# Substitutions in an antibody Fv directed at a halobacterial response regulator

The target was a response regulator from Halobacteria.

Target sequence: MSDVPTVLIVDDEHAITNLHARWLEDSYNIKKAYNGTEALEQIDEAVDIVLLDRRMPDHSGKEVLEEIRNRELDCRVAMVTAVEPDFDILELGFDDYICKPVSDPEQLHTIVSSLEIRSTYDSQLQEMLALSTKKAALENRKKADELAEHREYSNLKTKLASLRDNLSKTVEGLDNDDLRAEFQDRNTARSKLVQSSEQNNGSESPN

Starting Fv, numbered sequentially along each chain: VH: QVQLVQSGAEVKKPGASVKVSCKAFGYTFTSYSLHWVRQAPGQGLEWVGWIIPYDGETNYAQKFQGRVTMTRDTSISTAYMELSRLRSDDTAVYYCARLATASDPEDIWGQGTMVTVSS VL: DIQMTQSPSSVSASVGDRVTIACRASESVSNYLNWYQQRPGKAPQLLIYAASYLHSGVPSRFSGSGSGTDFTLTINSLQPEDFATYYCQQDGPETPTFGGGTKLEIK

Predicted complex (target, then binder):
Amino acid sequence: MSDVPTVLIVDDEHAITNLHARWLEDSYNIKKAYNGTEALEQIDEAVDIVLLDRRMPDHSGKEVLEEIRNRELDCRVAMVTAVEPDFDILELGFDDYICKPVSDPEQLHTIVSSLEIRSTYDSQLQEMLALSTKKAALENRKKADELAEHREYSNLKTKLASLRDNLSKTVEGLDNDDLRAEFQDRNTARSKLVQSSEQNNGSESPN
Amino acid sequence: QVQLVQSGAEVKKPGASVKVSCKAFGYTFTSYSLHWVRQAPGQGLEWVGWIIPYDGETNYAQKFQGRVTMTRDTSISTAYMELSRLRSDDTAVYYCARLATASDPEDIWGQGTMVTVSS
Amino acid sequence: DIQMTQSPSSVSASVGDRVTIACRASESVSNYLNWYQQRPGKAPQLLIYAASYLHSGVPSRFSGSGSGTDFTLTINSLQPEDFATYYCQQDGPETPTFGGGTKLEIK
């Protein structure tokens, strides 16, 4: 229960929203909202995933998504909607998009499972980038013998190496070749940036 | 190509029951709620209830609770509405429909089934 | 159930006229309000959803406005084919309900 993701389903079509909730409730903690106002009242740090319709009369899915981001919530958002994607989706901050009708439970389970994996990967990547920045800041201001004496600097180097190895192994260890390729492309781009930053900070020795 | 086709007109006596069918074509029958709406001669539209064909869940207008039963057979994409203990003021055209919502703003109506209740 | 009250119950107008039809809900329905047109002997057809959005293929002379409890349908240049009965309908999650209708007769 406490380790099971919480999924908020937001759609103004009450009967279908309840059906989708019944499809997912054996695997997830389900919350339902039948309009944007109810969604914004229920969204907090306990919600991990939001399945969100774009078209709602009180608050559009765009408005709800913008409010989620203004609140700085970490939840992942998939749009589940009859609205076909157009170029306007380039300005929307959703994580995935599915067109209605949703014909069977497996379709919803697949998208929710995919969002879980993306959330874990993105969190580790964000931590790696933050530690890399701290490392570079210290190396710009401290001499090598000062750095070698600090346990916190040694711990930071160890943590950063562990995160880098973990992200690489996570991509290699995934069962789905498409998912693995997607994560690997993302990881490779960030690794190049991190390596470039470390080289630019001077006498970065191996690793 | 998307359409709802209803059974033919019925003439019934007071106290009888009537069962109207509604067959869906050209869309996934189980993915949308289906509504029943009636219209007495010269009168307005009156919502009777809905059914979710996927699992058969229903919701009825309070006026019809205890007299109406909505069912479906997903193998033939057909919904049914049965109204019991008929009265003369149940004389109406009965429509099945997918009603529009903001999230899905498309409506589909059957042609209607006239049910006449006369003594 | 949310009660929907339409006015007027009927209106006579000439081709080219501007016609306004009112709909009031017994409690707030936010923007969850549809307008349907029904021609004699035909099933209803959607005109406007979510209070103000024209359904595909509906002429721009039709418009809807309002939110909460008070809503309006406006026809800005009445055409002969607009001769029909108009219904508002709240599309609430539990029990959608219809207004009593407004019959539009052309003089």

All structures were predicted by computer, and all effects were calculated at the binding interface rather than measured.

## Step 1. Heavy S103H

By the model's reckoning, the heavy S103H variant was a far weaker binder than the starting design, which remained the template for further substitutions. In CDR-H3, the serine had hydrogen-bonded to target D11 and D12, with a further bond from its backbone to D12. The histidine variant could not be placed reliably on the target, perhaps because a ring was too large for a site that suited a small hydroxyl.

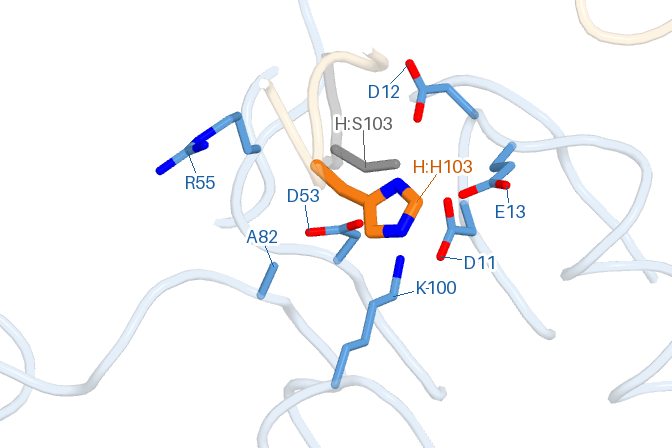
Heavy S103H overlaid on the template's pose near target D11, D12 and D53, with the old side chain gray, the new one orange and target residues blue. Throughout, dashed lines are the polar contacts of just the one model drawn; the text follows the consensus of the predictions, so the two can differ.

## Step 2. Heavy Y32L and Y54M

For the variant combining heavy Y32L and Y54M, predicted affinity declined sharply, and the template was kept. Heavy Y32 in CDR-H1 had rested against target P101, and heavy Y54 in CDR-H2 against target L19 and W23. Aromatic rings probably covered these nonpolar surfaces better than aliphatic side chains, but no dependable complex emerged, and neither substitution could be blamed alone.

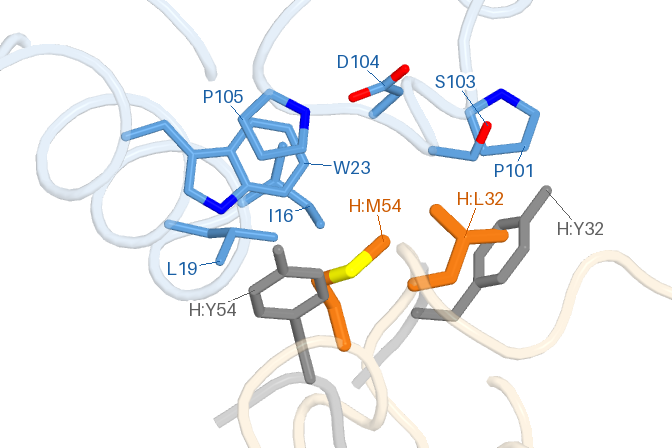
Heavy Y32L and Y54M with target L19, W23 and P101.

## Step 3. Heavy D55Q

Binding after heavy D55Q was predicted to be greatly reduced, so the substitution was dropped. The CDR-H2 aspartate had formed a salt bridge with target R22. Glutamine can hydrogen-bond but carries no charge, and the variant's uncertain placement suggested that the ion pair helped to locate the loop.

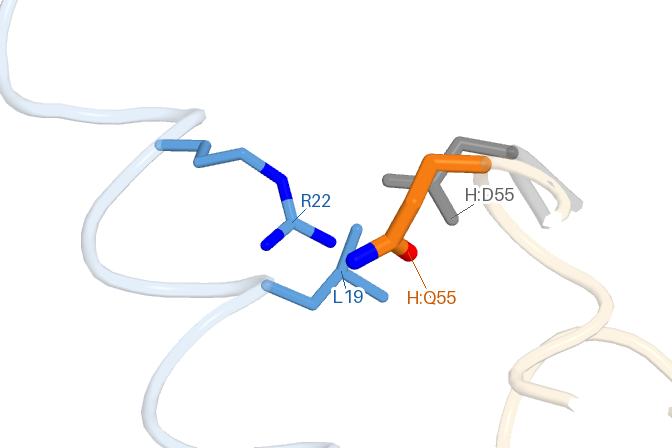
Heavy D55Q overlaid on the template's pose beside target L19 and R22.

## Step 4. Light D91Q

The model rated light D91Q a stronger binder than the template, and it became the new template. The CDR-L3 aspartate had sat close to target D12, another negative charge. Glutamine instead hydrogen-bonded to both the side chain and backbone of D12, apparently turning repulsion into attraction. Elsewhere, heavy A102 and S103 gained contacts with target M56 and D53, respectively, and light Y32 exchanged packing against target N35 for a hydrogen bond.

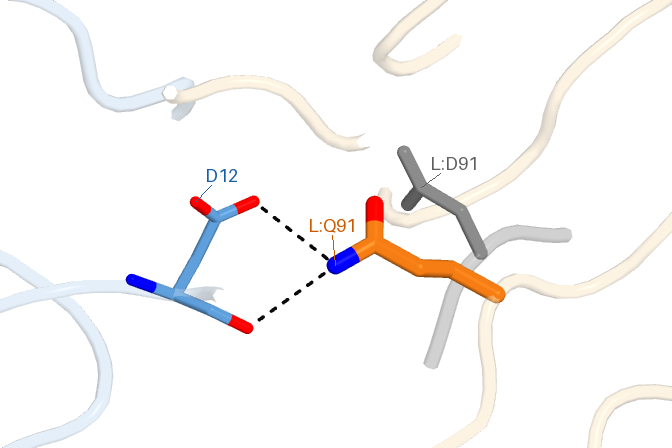
Light D91Q beside target D12.

## Step 5. Heavy S103R

With heavy S103R, computed affinity fell steeply, and the template stood. The serine had bonded to target D11 and D12 while lying against target D53, whereas the arginine variant had no well-defined binding position. Although a positive charge might seem suited to this acidic cluster, the long side chain probably did not fit.

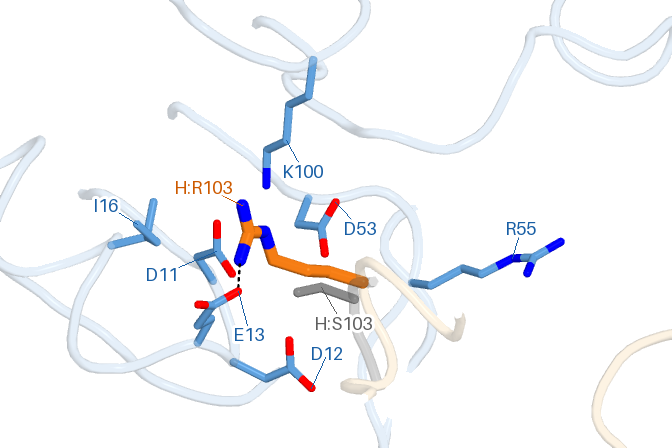
Heavy S103R among target D11, D12, E13 and D53.

## Step 6. Light G92Y and P93S

Predicted binding after light G92Y and P93S was improved, and both substitutions were carried forward. In CDR-L3, the glycine had made no consistent contact, while the proline had leaned on target H14. Afterwards, light Y92 hydrogen-bonded to H14 through its own backbone, and light S93 only grazed it. Because the new bond did not use the tyrosine ring, a change in loop shape may have contributed, although the two substitutions were not separated.

Among other shifts, heavy S103 gained a hydrogen bond to target K100, and the salt bridge between heavy E57 and target R22 gave way to simple packing.

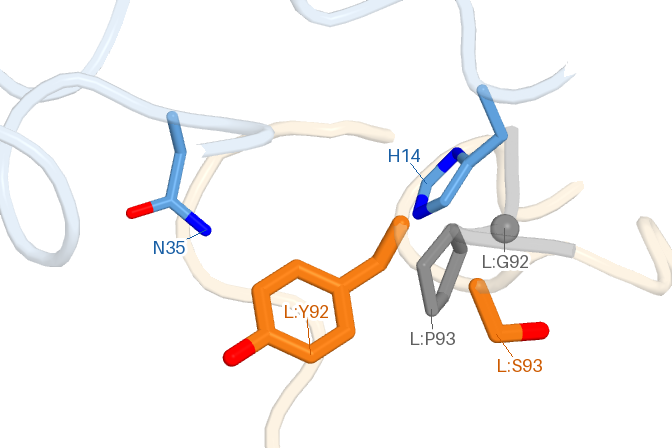
Light G92Y and P93S near target H14 and N35, with the old binder overlaid on the new pose.

## Step 7. Heavy S33R and Y54I

According to the model, heavy S33R with Y54I gave a much weaker binder than the template, and neither was retained. Heavy S33 in CDR-H1 had lightly brushed target E13, A15 and I16, while heavy Y54 had covered target L19, W23 and P105. The variant could not be positioned with confidence. Crowding by arginine, loss of the aromatic surface, or both may have been responsible.

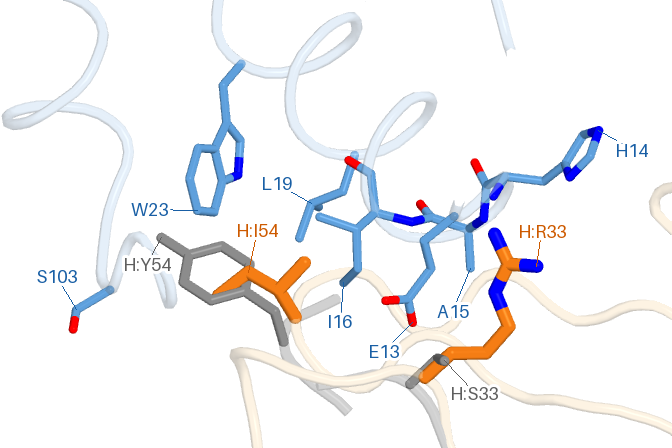
Heavy S33R and Y54I overlaid on the template's pose near target E13, A15, L19 and W23.

## Step 8. Light Y32S

For light Y32S, predicted affinity improved, and the variant became the template. The CDR-L1 tyrosine had contacted target D12, N35, P57 and D58 and hydrogen-bonded to D58, whereas serine scarcely reached P57. Heavy A102 regained a contact with target M56 that had lapsed in step 6, and light N31 met target D58. However, the bonds from heavy S103 to target K100 and from light Q91 to the target D12 backbone disappeared. The contacts alone did not explain the gain, although a smaller residue may have let neighboring loops settle.

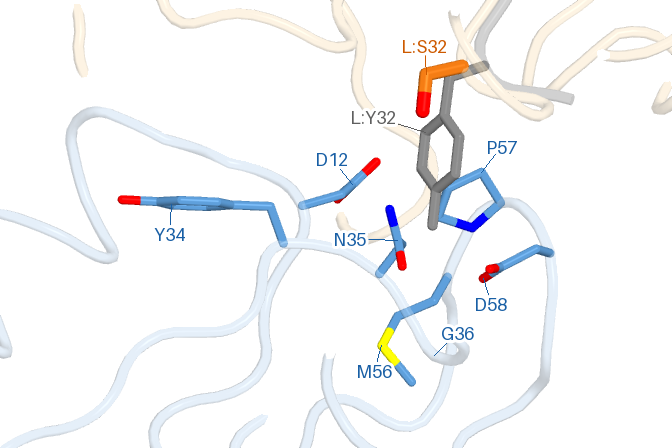
Light Y32S with target D12, N35, P57 and D58.

## Step 9. Heavy S31E

Modelled binding after heavy S31E was essentially unchanged, and the template kept its serine. In CDR-H1, glutamate preserved the contact with target P101 and added packing and a hydrogen bond to target S103. The cost of drawing a charged group partly out of water may have offset these additions.

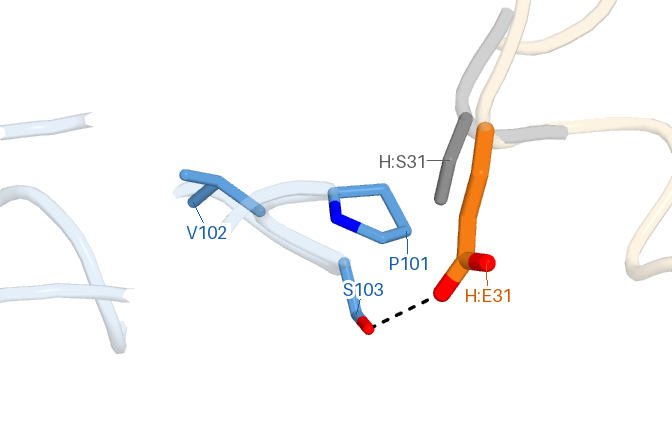
Heavy S31E beside target P101, V102 and S103.

## Step 10. Heavy S103K

By the model's estimate, heavy S103K bound far more weakly than the template, and it was discarded. Lysine formed salt bridges with target D11 and E13 and kept the backbone bond to target D12. It lost the serine's side-chain bonds to D11 and D12, along with a bond between its backbone and that of target R55. Complementary charge apparently could not replace this close hydrogen-bonding geometry.

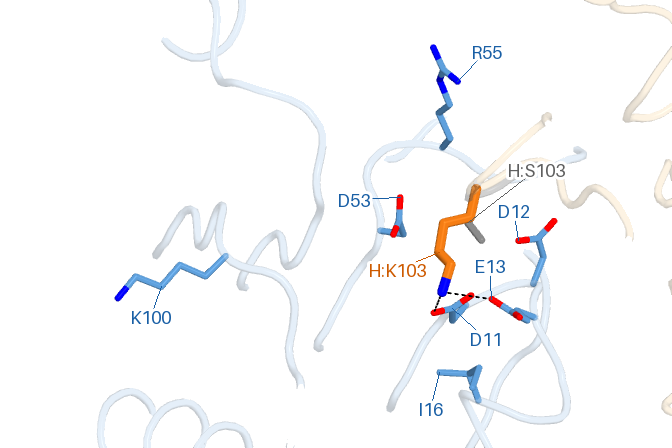
Heavy S103K among target D11, D12, E13 and R55.

## Step 11. Heavy S33F

For heavy S33F, expected affinity dropped sharply, leaving the template in place. In this template the serine had hydrogen-bonded to target E13. The phenylalanine side chain could not supply that bond, and no reliable complex was obtained. As with arginine in step 7, its bulk may have exceeded the space beside the target helix.

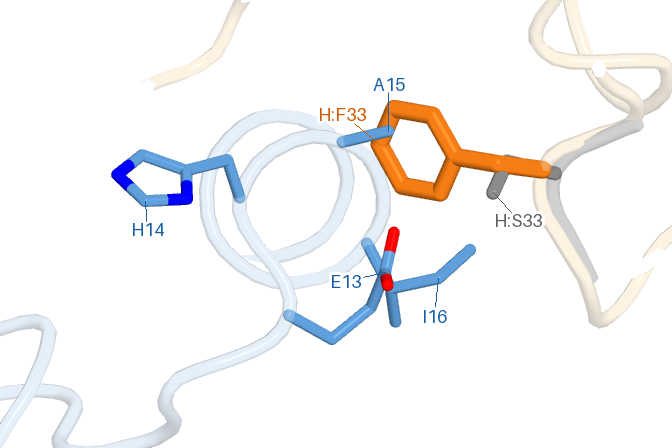
Heavy S33F overlaid on the template's pose near target E13, H14, A15 and I16.

## Step 12. Heavy D55A and P105Y

Binding after heavy D55A and P105Y was computed to be much reduced, and the pair was set aside. Heavy D55 had paired with target R22, and heavy P105 in CDR-H3 had lain against target R55. The variant's placement was unresolved. Loss of the acid was a plausible cause, given step 3, but replacing the rigid proline could also have disturbed its loop.

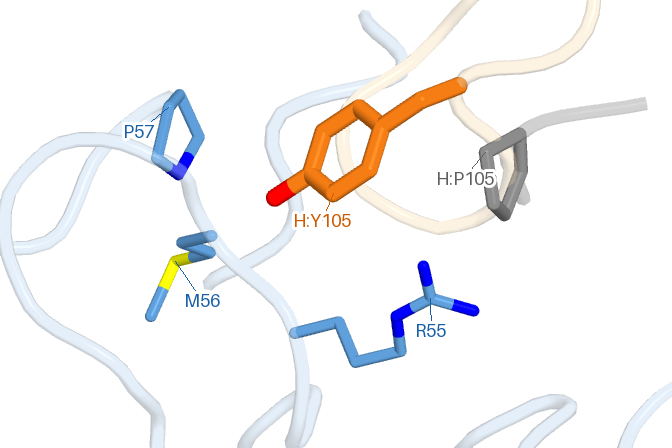
Heavy P105Y with target R55, M56 and P57.

## Step 13. Heavy D55W

The model judged heavy D55W a weaker binder than the template, which was retained. Tryptophan traded the salt bridge to target R22 for packing against target L19, R22 and W23. The added surface may have partly compensated for the missing charge, since the predicted loss was milder than that with glutamine on the starting design.

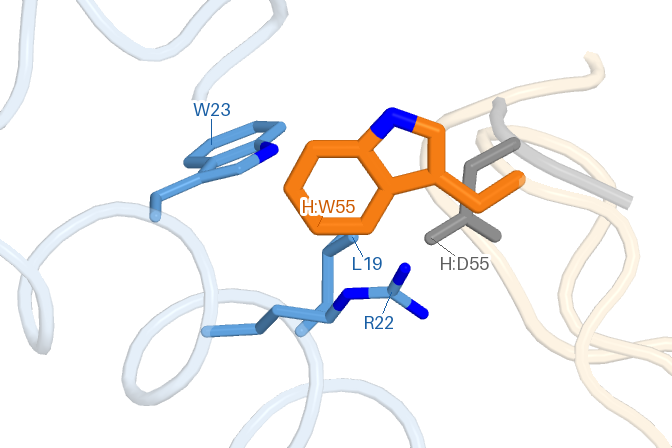
Heavy D55W beside target L19, R22 and W23.

## Step 14. Heavy S103Y

With heavy S103Y, predicted affinity declined greatly, and the substitution was not adopted. The serine had linked to target D11, D12 and R55 and nestled against target D53, but the tyrosine variant had no trustworthy pose. Retaining a hydroxyl was apparently insufficient when it sat at the end of a large ring.

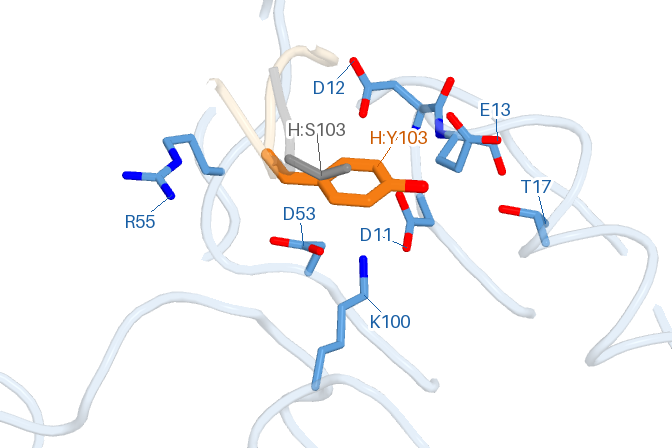
Heavy S103Y overlaid on the template's pose near target D11, D12, D53 and R55.

## Step 15. Heavy Y54L and light S93F

Predicted binding after heavy Y54L and light S93F was severely reduced, and the template was unchanged. Heavy Y54 had spanned target L19, W23 and P105, whereas leucine reached only W23, and heavy E57 also lost its contact with target R22. Light F93, like the serine before it, merely skimmed target H14. The contacts pointed toward the lost tyrosine, although its effect was not isolated.

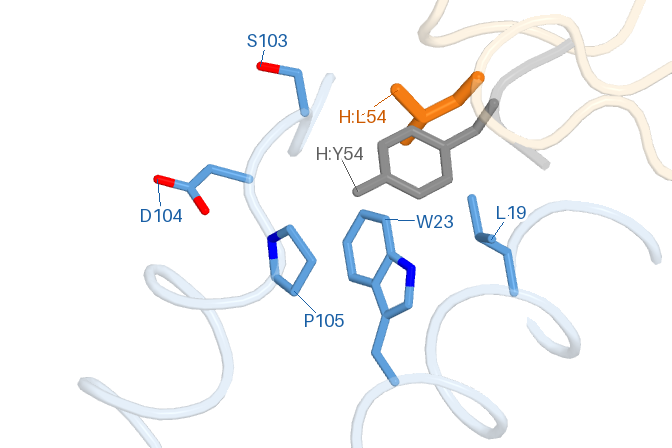
Heavy Y54L with target L19, W23 and P105.

## The best design and what the predictions favored

The best design was the step 8 variant, carrying light Y32S, D91Q, G92Y and P93S with an unchanged heavy chain. It was predicted to bind far better than the starting design, with a confidently modelled interface.

Final sequence: VH: QVQLVQSGAEVKKPGASVKVSCKAFGYTFTSYSLHWVRQAPGQGLEWVGWIIPYDGETNYAQKFQGRVTMTRDTSISTAYMELSRLRSDDTAVYYCARLATASDPEDIWGQGTMVTVSS VL: DIQMTQSPSSVSASVGDRVTIACRASESVSNSLNWYQQRPGKAPQLLIYAASYLHSGVPSRFSGSGSGTDFTLTINSLQPEDFATYYCQQQYSETPTFGGGTKLEIK

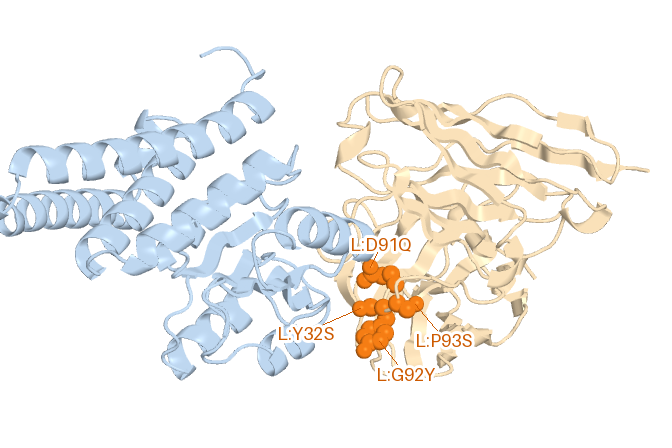
The final complex, with the target pale blue, the binder pale orange and side chains that differ from the start shown as orange spheres.

At the acidic patch formed by target D11, D12, E13 and D53, the predictions favored neutral hydrogen-bonding residues: small serines at heavy 103 and 33, and glutamine at light 91. Target R22 was best matched by an acid at heavy 55. Paired substitutions suggested, less directly, keeping an aromatic ring at heavy 54 against target L19, W23 and P105, and combining light Y92 with S93 beside target H14. At light 32, serine was preferred to tyrosine despite touching less of the target.

The predictions argued against a negative charge at light 91, removal of the charge at heavy 55, and bulky side chains at heavy 33 or 103, even those whose positive charge complemented the target.